# Side-chain requirements of a minibinder against a C_GCAxxG_C_C family protein

The target is a C_GCAxxG_C_C family protein from the Terrabacteria group, possibly a single domain of it. The binder is a helical miniprotein of 92 residues.

Target sequence: MSKVQEAVVCFNESFSCSQAVFSTYATQFGLDKETAFRVSASFGGGMARMGDTCGAVTGAFMVIGLKYGKTRAEDEDSKERTFQVVQEFVSRFRECNGSIICRDLLGCDISTKDGAKKAKEHNLFNTICPNLVKNSAQLLEEILNL

Starting binder sequence: DEYKLKLAYIATKLNSLMQADDEYKAAQLKFLKDAVKDTGIKITKEAFDEIVEQARKNAKKQYENGYASDEDKLSEEELEEVYDELIEEFGQ

This is the structural model for those sequences.
């Protein structure tokens, strides 16, 4: 059952991109939704409004980590698998969107006063970011067989 | 519950259209139509009114939280044109 629509609606309810993507998929891996929101909270705005890696992407990394991440120091196969899945996700996300970096995706640097003002004036968070959340959720479901 | 989620999803795309600069409204309208198609919702006046109400609620919250300007860039006349296009394509 696809949860792409749920992720987009979550974002539009004023959760960050990272929270929307991560909380939507985390529960099927046994993580409660409140904890998922808390863990992913710092990654919004390209990591706390630094305009770096997009929250829709970092949210997806955390889901990938839940599915494939090693929990024992010697488990190098899980580590290699996790990194391969992340790289595949990034490759496909870049193909669709041109970048994984918030300031590239928005066309302005929200870590600056002028860039934040531009993003707000042009409503870029509400016109661009929902599609980034949608695309991230779609790619997660395809790559992870969700 | 599923029906309500689908209306809320369509509302996210209407919200984006309502807030888009003029040069992007055609692309945002396409995204809105894609959302209706993806959900399988048949567009009636009642369904559209609910979608609009949810989109406006979302836009107000986003303004209050500092994410958006307070401008709705779609007139009531333009909104009716959107309704006419949706009901023609998805109204049965």
């Amino acid at each position: 059952m696809s949860k792409v629509q749920e992720a987009v609606v979550c974002f539009n309810e004023s959760f960050s991109c990272s929270q929307a993507v991560f909380s939507t998929y985390a529960t099927q891996f046994g993580l409660d939704k409140e904890t998922a929101f808390r863990v992913s909270a710092s990654f919004g705005g390209g990591m706390a409004r630094m305009g770096d890696t997009c929250g829709a992407v970092t949210g997806a990394f955390m889901v990938i980590g839940l599915k494939y991440g090693k929990t024992r120091a010697e488990d190098e196969d899980s580590k290699e698998r996790t990194f391969q899945v992340v790289q595949e996700f990034v490759s496909r996300f870049r193909e669709c969107n041109g970048s994984i970096i918030c300031r590239d995706l928005l066309g302005c640097d929200i870590s600056t006063k002028d860039g934040a003002k531009k993003a707000k004036e042009h409503n870029l968070f509400n016109t661009i970011c929902p599609n980034l959340v949608k695309n991230s959720a779609q790619l997660l479901e395809e790559i992870l067989n969700l | 519950d599923e029906y309500k989620l689908k209306l809320a999803y369509i509302a996210t795309k209407l919200n984006s259209l309502m807030q888009a600069d003029d040069e992007y409204k055609a692309a945002q309208l396409k995204f809105l139509k894609d959302a209706v198609k993806d959900t399988g919702i048949k567009i009636t006046k009642e369904a559209f009114d609910e979608i609009v109400e949810q989109a406006r609620k979302n836009a107000k919250k986003q303004y209050e939280n500092g994410y958006a300007s307070d401008e709705d860039k779609l007139s009531e006349e333009e909104l009716e044109e959107v309704y006419d296009e949706l009901i023609e394509e998805f109204g049965q």

The site is mostly helical and joins two stretches of the target. One, near the N-terminus, includes Gln5, Val8, Val9 and Asn12; the other, largely polar, runs from Lys120 to Gln138. All structures and binding outcomes here are predictions from a computer model, and none has been measured. Each design is made from, and compared with, the best so far, called the template.

1. Asp38Glu lengthens a helix 2 residue that grazes target Gln5 and Lys134, while Asp72Gly alters a loop residue with no steady contact. Predicted binding is improved, and both edits enter the template. Glu38 forms a salt bridge with target Lys134, and binder Tyr9 and Asp70 gain hydrogen bonds to target Lys134 and Asn123, respectively. The longer reach of glutamate is a plausible cause, although neither edit is tested alone.

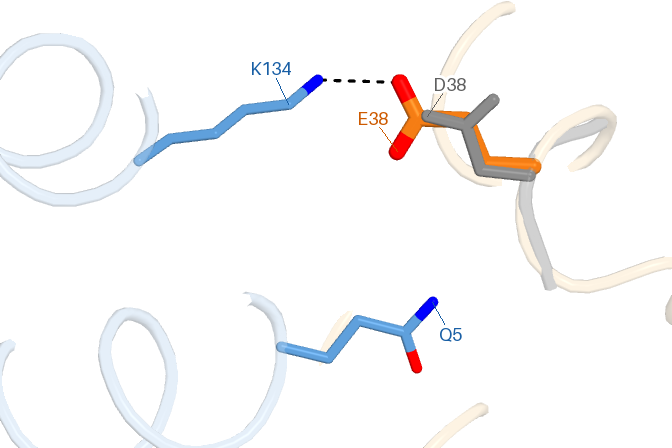
Asp38Glu beside target Gln5 and Lys134, with the old side chain gray, the new one orange and target residues blue. Throughout, dashed lines are the polar contacts of just the one model drawn; the text goes by what most predictions agree on, which may be fewer bonds.

2. Leu5Phe enlarges a helix 1 residue resting against target Val9, and Ala20Val a loop residue just reaching target Thr127. The modelled interface deteriorates sharply, and the template stands. The binder can no longer be placed with confidence, so contacts offer no explanation; crowding at either position is possible.

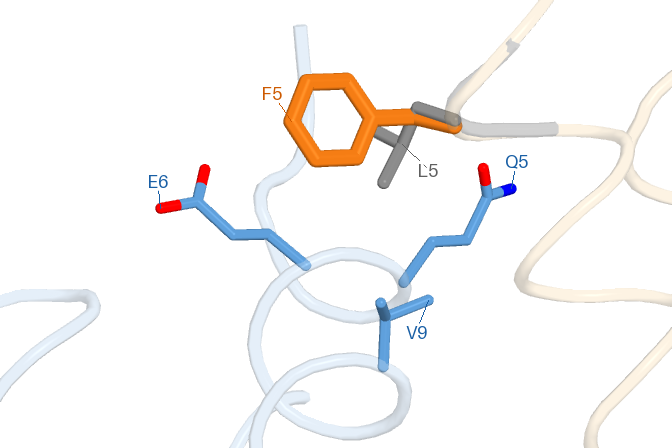
Leu5Phe with target Gln5, Glu6 and Val9.

3. Glu2Asp shortens a helix 1 residue that brushes target Met1, and Asn58Ser a helix 3 residue lying against target Asn12. Predicted binding is essentially unchanged, and neither edit is kept. Ser58 hydrogen-bonds to target Asn12 while binder Gln62 loses its bond to that residue's backbone, perhaps an even exchange.

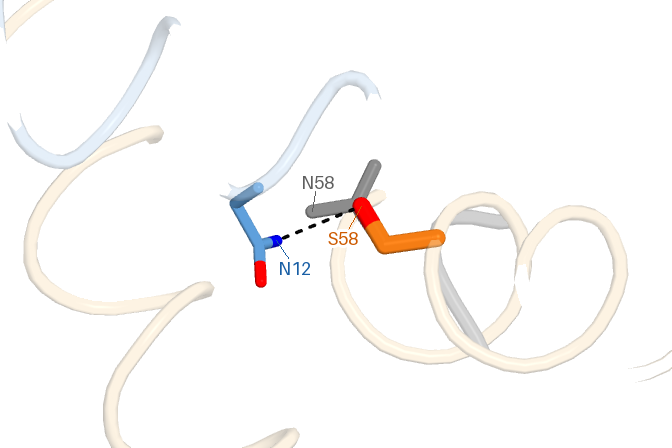
Asn58Ser with target Asn12.

4. Lys13Phe replaces a helix 1 lysine that hydrogen-bonds to target Asn131. The edit is predicted to stabilize the complex and is carried forward. The ring lies against target Val8, Pro130 and Lys134, and binder Thr12 shifts its packing from target Val9 to Pro130. Covering this nonpolar patch, which probably includes the aliphatic part of Lys134, appears to outweigh the hydrogen bonds lost here and at binder Tyr9 and Gln62.

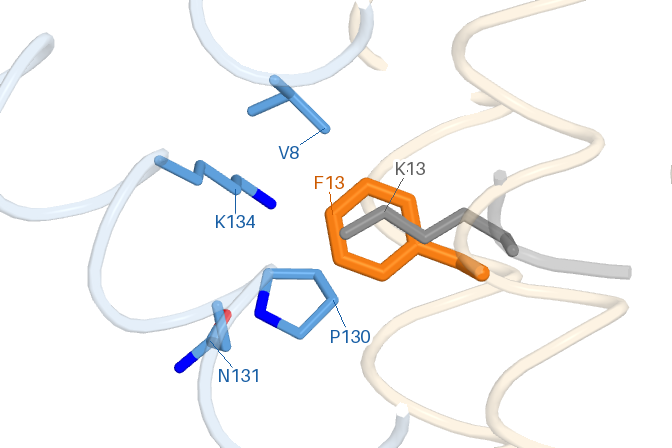
Lys13Phe with target Val8, Pro130, Asn131 and Lys134.

5. Ser16Ala (helix 1) and Gln28Asn (helix 2) alter residues that hydrogen-bond to the target backbone at Asn126 and Thr127, respectively. With them come Asn58Ile, at a residue now only grazing target Asn12, and Glu81Lys, in helix 4 without steady contact. The modelled interface improves, and all four edits join the template. Both backbone bonds disappear, but binder Ile58 packs against target Asn12, Phe13 against Asn131 and Ala20 against Thr127. Closer packing may again repay lost polar contacts, though no single edit can be credited.

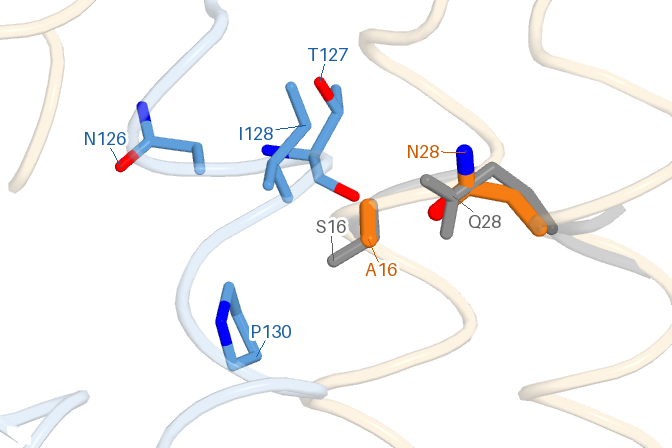
Ser16Ala and Gln28Asn with target Asn126, Thr127, Ile128 and Pro130.

6. Ser69Thr adds a methyl group to a loop residue that hydrogen-bonds to the backbone of target Glu121 and, through its own backbone, to target Asn123. The edit is predicted to be harmless but is not adopted. Thr69 trades these contacts for packing against target Lys120, apparently at little net cost.

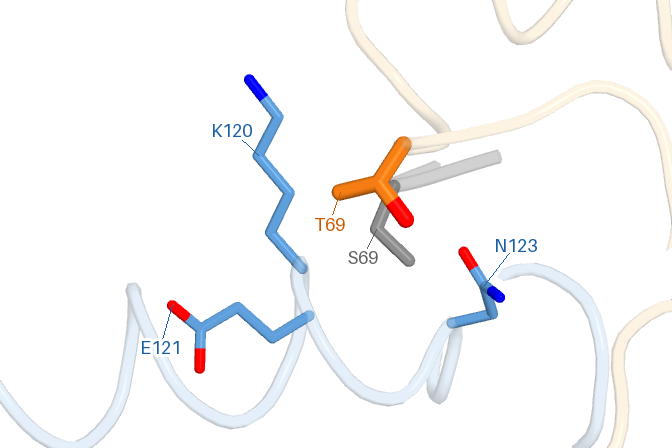
Ser69Thr with target Lys120, Glu121 and Asn123.

7. Gln19Ser shortens a helix 1 residue that packs against and hydrogen-bonds to target Asn123 and Asn126. Ala68Val enlarges a loop residue that skims the same pair and target Lys120. Predicted binding stays about level, and the template is retained. Ser19 preserves both hydrogen bonds and Val68 meets both asparagines, but binder Phe13 and Gln62 lose some packing, so gains and losses may cancel.

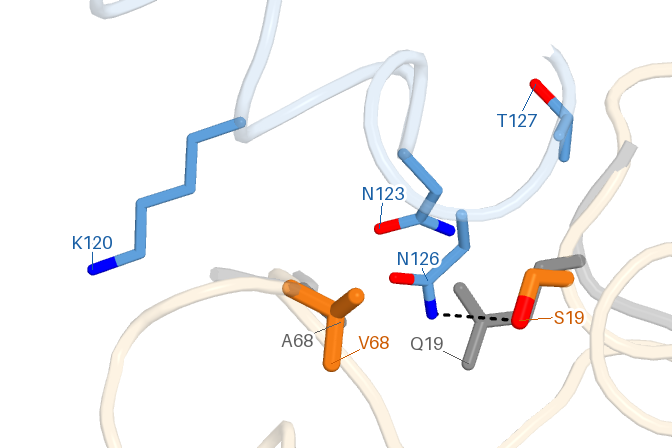
Gln19Ser and Ala68Val with target Lys120, Asn123, Asn126 and Thr127.

8. Thr12Asn changes a helix 1 residue that sits against target Val8, Asn12 and Pro130 and hydrogen-bonds to that asparagine. Predicted binding is reduced, and the edit is dropped. The new side chain loses the Pro130 contact and the hydrogen bond, and binder Asn65 no longer bonds to target Ser14. A short amide seems unable to supply threonine's combination of nonpolar surface and a well-placed polar group.

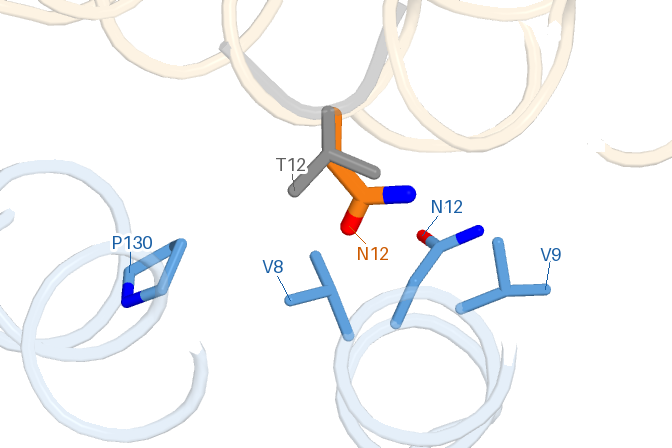
Thr12Asn with target Val8, Val9, Asn12 and Pro130.

9. Tyr67Phe removes the hydroxyl from a loop residue in marginal contact with target Lys120, Asn123 and Asn126. The modelled interface neither improves nor deteriorates appreciably, so tyrosine stays. Phe67 rests against target Ser14 and its backbone hydrogen-bonds to target Asn126; the contacts do not explain why this brings no benefit.

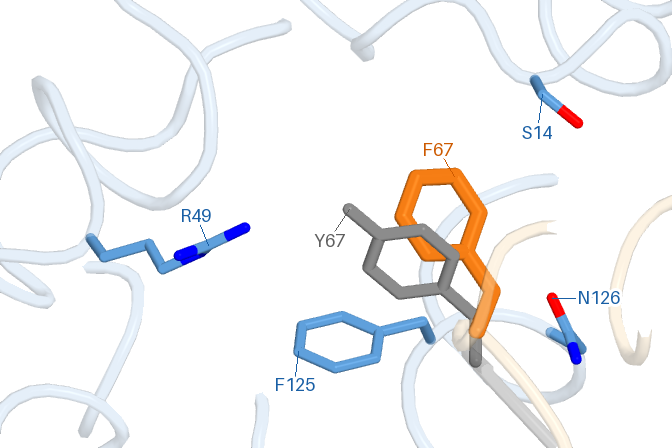
Tyr67Phe with target Ser14, Arg49, Phe125 and Asn126.

10. Tyr9Leu alters a helix 1 residue covering target Gln5 and Val8, and Gln19Met the partner of target Asn123 and Asn126. Asn65Gly removes a helix 3 side chain bonded to target Ser14, and Lys73Glu reverses a loop charge near target Asn123. Together they are predicted to destabilize the complex and are discarded. The hydrogen bonds from positions 19 and 65 to target Asn126 and Ser14 vanish, and binder Ala8 and Phe13 lose packing against target Val9 and Val8, although Glu38 gains a bond to target Gln138. Looser seating of helix 1, or glycine's low helix propensity, could be responsible.

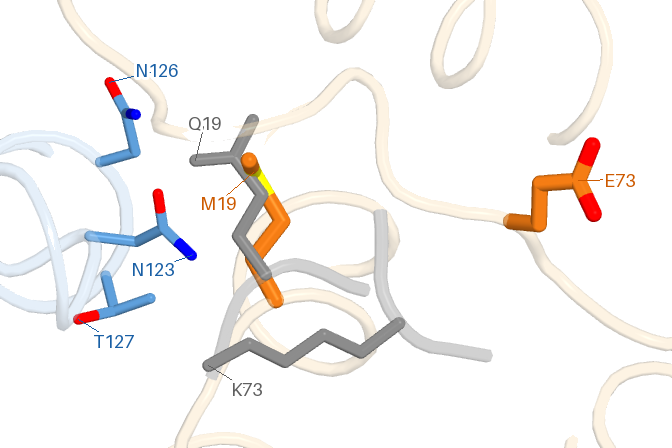
Gln19Met and Lys73Glu with target Asn123, Asn126 and Thr127.

11. Gln19Gly deletes the side chain that engages target Asn123 and Asn126. Predicted binding is about the same, and the template keeps glutamine. Only the backbone hydrogen bond to Asn123 remains. The side chain therefore seems dispensable, and its lost bond to Asn126 is unlikely by itself to explain design 10.

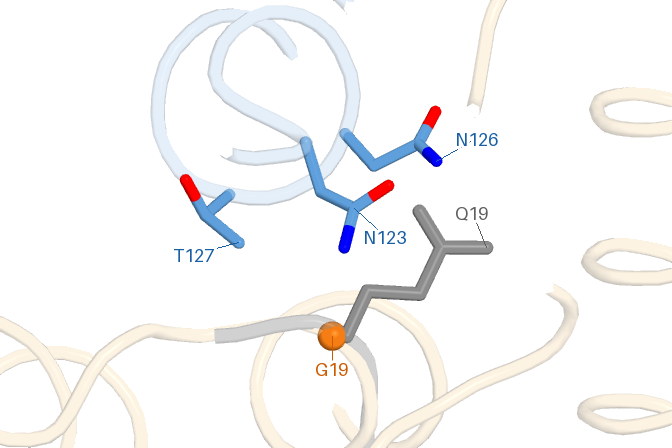
Gln19Gly with target Asn123, Asn126 and Thr127.

12. Leu5Glu puts a charge where leucine meets target Gln5 and Val9, and Phe31Ala removes a helix 2 ring from beside target Asn131. The pair is predicted to be harmful and is not kept. Glu5 lies instead against target Glu6, and Ala31 scarcely reaches Asn131. Lost packing at either position, or the approach of like charges, may account for the result.

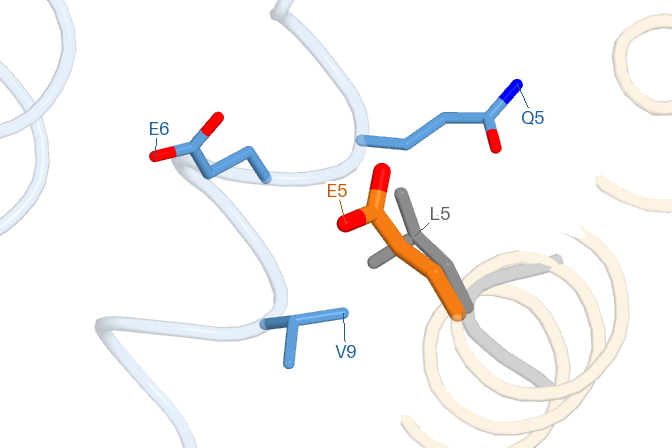
Leu5Glu with target Gln5, Glu6 and Val9.

13. Phe13Leu replaces the ring on target Val8, Pro130, Asn131 and Lys134, and Glu38Gln neutralizes the partner of Lys134. Ser69Gln lengthens the residue beside target Glu121 and Asn123, while Glu2Asp affects no steady contact. Predicted binding is greatly reduced, leaving the template in place. Leu13 only grazes Pro130 and the salt bridge is gone, whereas Gln69 still touches both its partners. Positions 13 and 38 are thus the likeliest causes, though they cannot be separated.

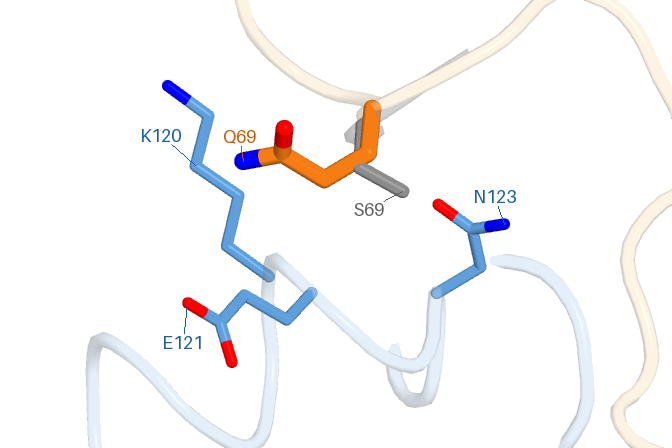
Ser69Gln with target Lys120, Glu121 and Asn123.

14. Thr12Gln lengthens the residue against target Val8, Asn12 and Pro130, and Gln62Ser shortens a helix 3 residue that packs against and hydrogen-bonds to target Asn126. These edits are predicted to be harmless, with no gain, and are not adopted. Gln12 retains threonine's contacts, Ser62 keeps the bond to Asn126, and the backbone of binder Ala8 gains one to target Asn12. Glutamine's extra methylene may provide the reach that asparagine lacks in design 8.

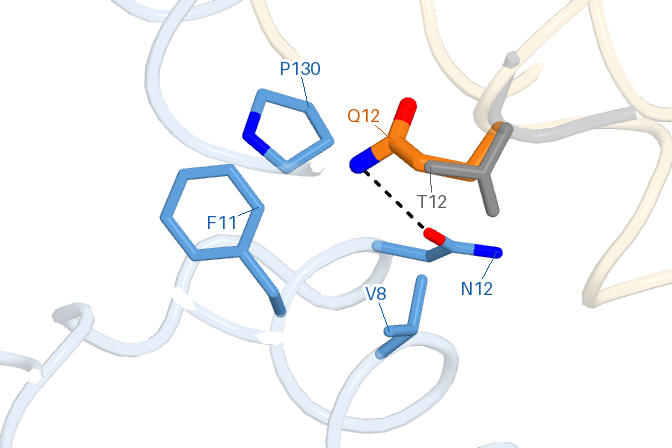
Thr12Gln with target Val8, Phe11, Asn12 and Pro130.

15. Phe13Pro replaces the ring over the patch around target Pro130, and Asp21Ser a loop residue hydrogen-bonded to target His122. Asp22Glu alters a helix 2 residue without steady contact, and Asn28Gln restores glutamine where asparagine skims target Thr127. The modelled interface deteriorates severely, and the edits are rejected. Pro13 and Ser21 make no steady contact, although Gln28 regains its bond to the Thr127 backbone and binder Phe31 reaches target Pro130 and Lys134. Proline probably both forfeits the ring's packing and disturbs helix 1, and losing the His122 contact may add to the cost.

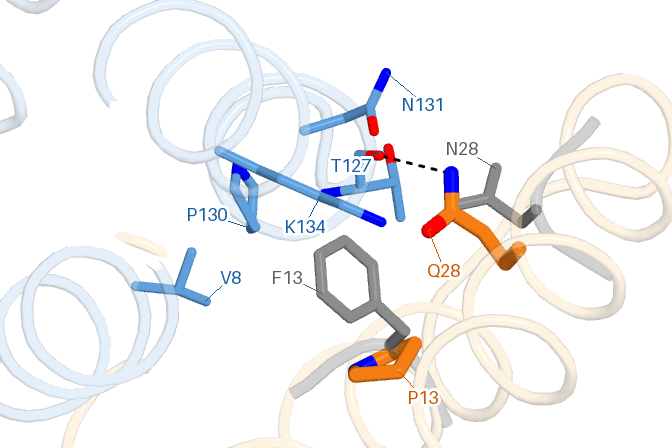
Phe13Pro and Asn28Gln with target Val8, Thr127, Pro130, Asn131 and Lys134.

16. Leu5Lys changes the residue on target Gln5 and Val9, and Ala20Gln the one on target Thr127. Gln62Met replaces a hydrogen-bond partner of target Asn126, and Ser69His a partner of target Glu121 and Asn123. The combination is predicted to destabilize the complex strongly and is set aside. Lys5 hardly reaches Val9, Gln20 still meets Thr127, and Met62 packs against target Phe11 and Asn126. The side-chain hydrogen bonds at 62 and 69 are lost, as is binder Phe13's packing against target Asn131. Design 2 also alters positions 5 and 20, which casts suspicion on them without isolating either.

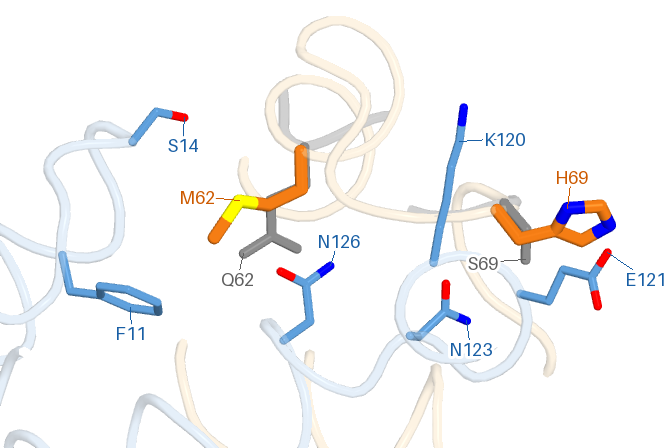
Ser69His and Gln62Met with target Phe11, Ser14, Lys120, Glu121, Asn123 and Asn126.

The best overall is design 5, whose predicted binding is greatly improved over the start and whose interface is modelled with confidence. It carries Lys13Phe, Ser16Ala, Gln28Asn, Asp38Glu, Asn58Ile, Asp72Gly and Glu81Lys.

Final binder sequence: DEYKLKLAYIATFLNALMQADDEYKAANLKFLKDAVKETGIKITKEAFDEIVEQARKIAKKQYENGYASDEGKLSEEELEKVYDELIEEFGQ

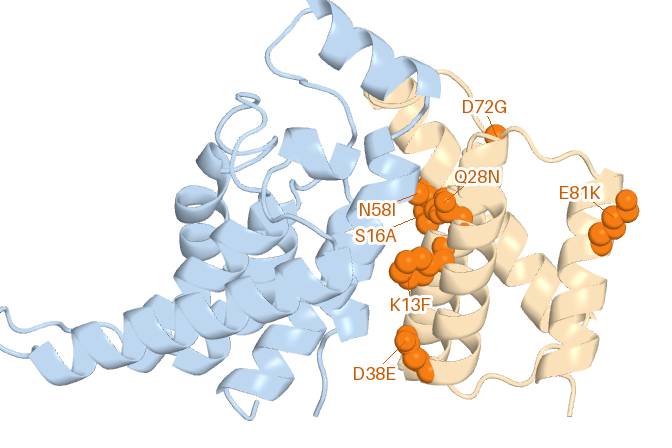
The whole final complex, with the target pale blue, the binder pale orange and side chains that differ from the start as orange spheres.

The predictions favor a binder whose first helix covers target Val8, Val9 and Pro130. Phenylalanine at binder position 13 has the clearest support, and position 12 suits threonine or glutamine, which both reach Pro130 and hydrogen-bond to target Asn12. Evidence from combined edits also favors leucine at 5, a small residue at 20, phenylalanine at 31 and a glutamate at 38 that pairs with target Lys134. Binder Ala16, Asn28 and Ile58 are supported only as part of a group.

On the polar side of the site, binder Asp21 and Gln62 hydrogen-bond to target His122 and Asn126, while binder positions 19 and 67 to 69 accept some substitutions with little predicted effect. The predictions disfavor asparagine at 12 and, less certainly, leucine or proline at 13, a charge or aromatic ring at 5, added bulk at 20 and loss of the charge at 38.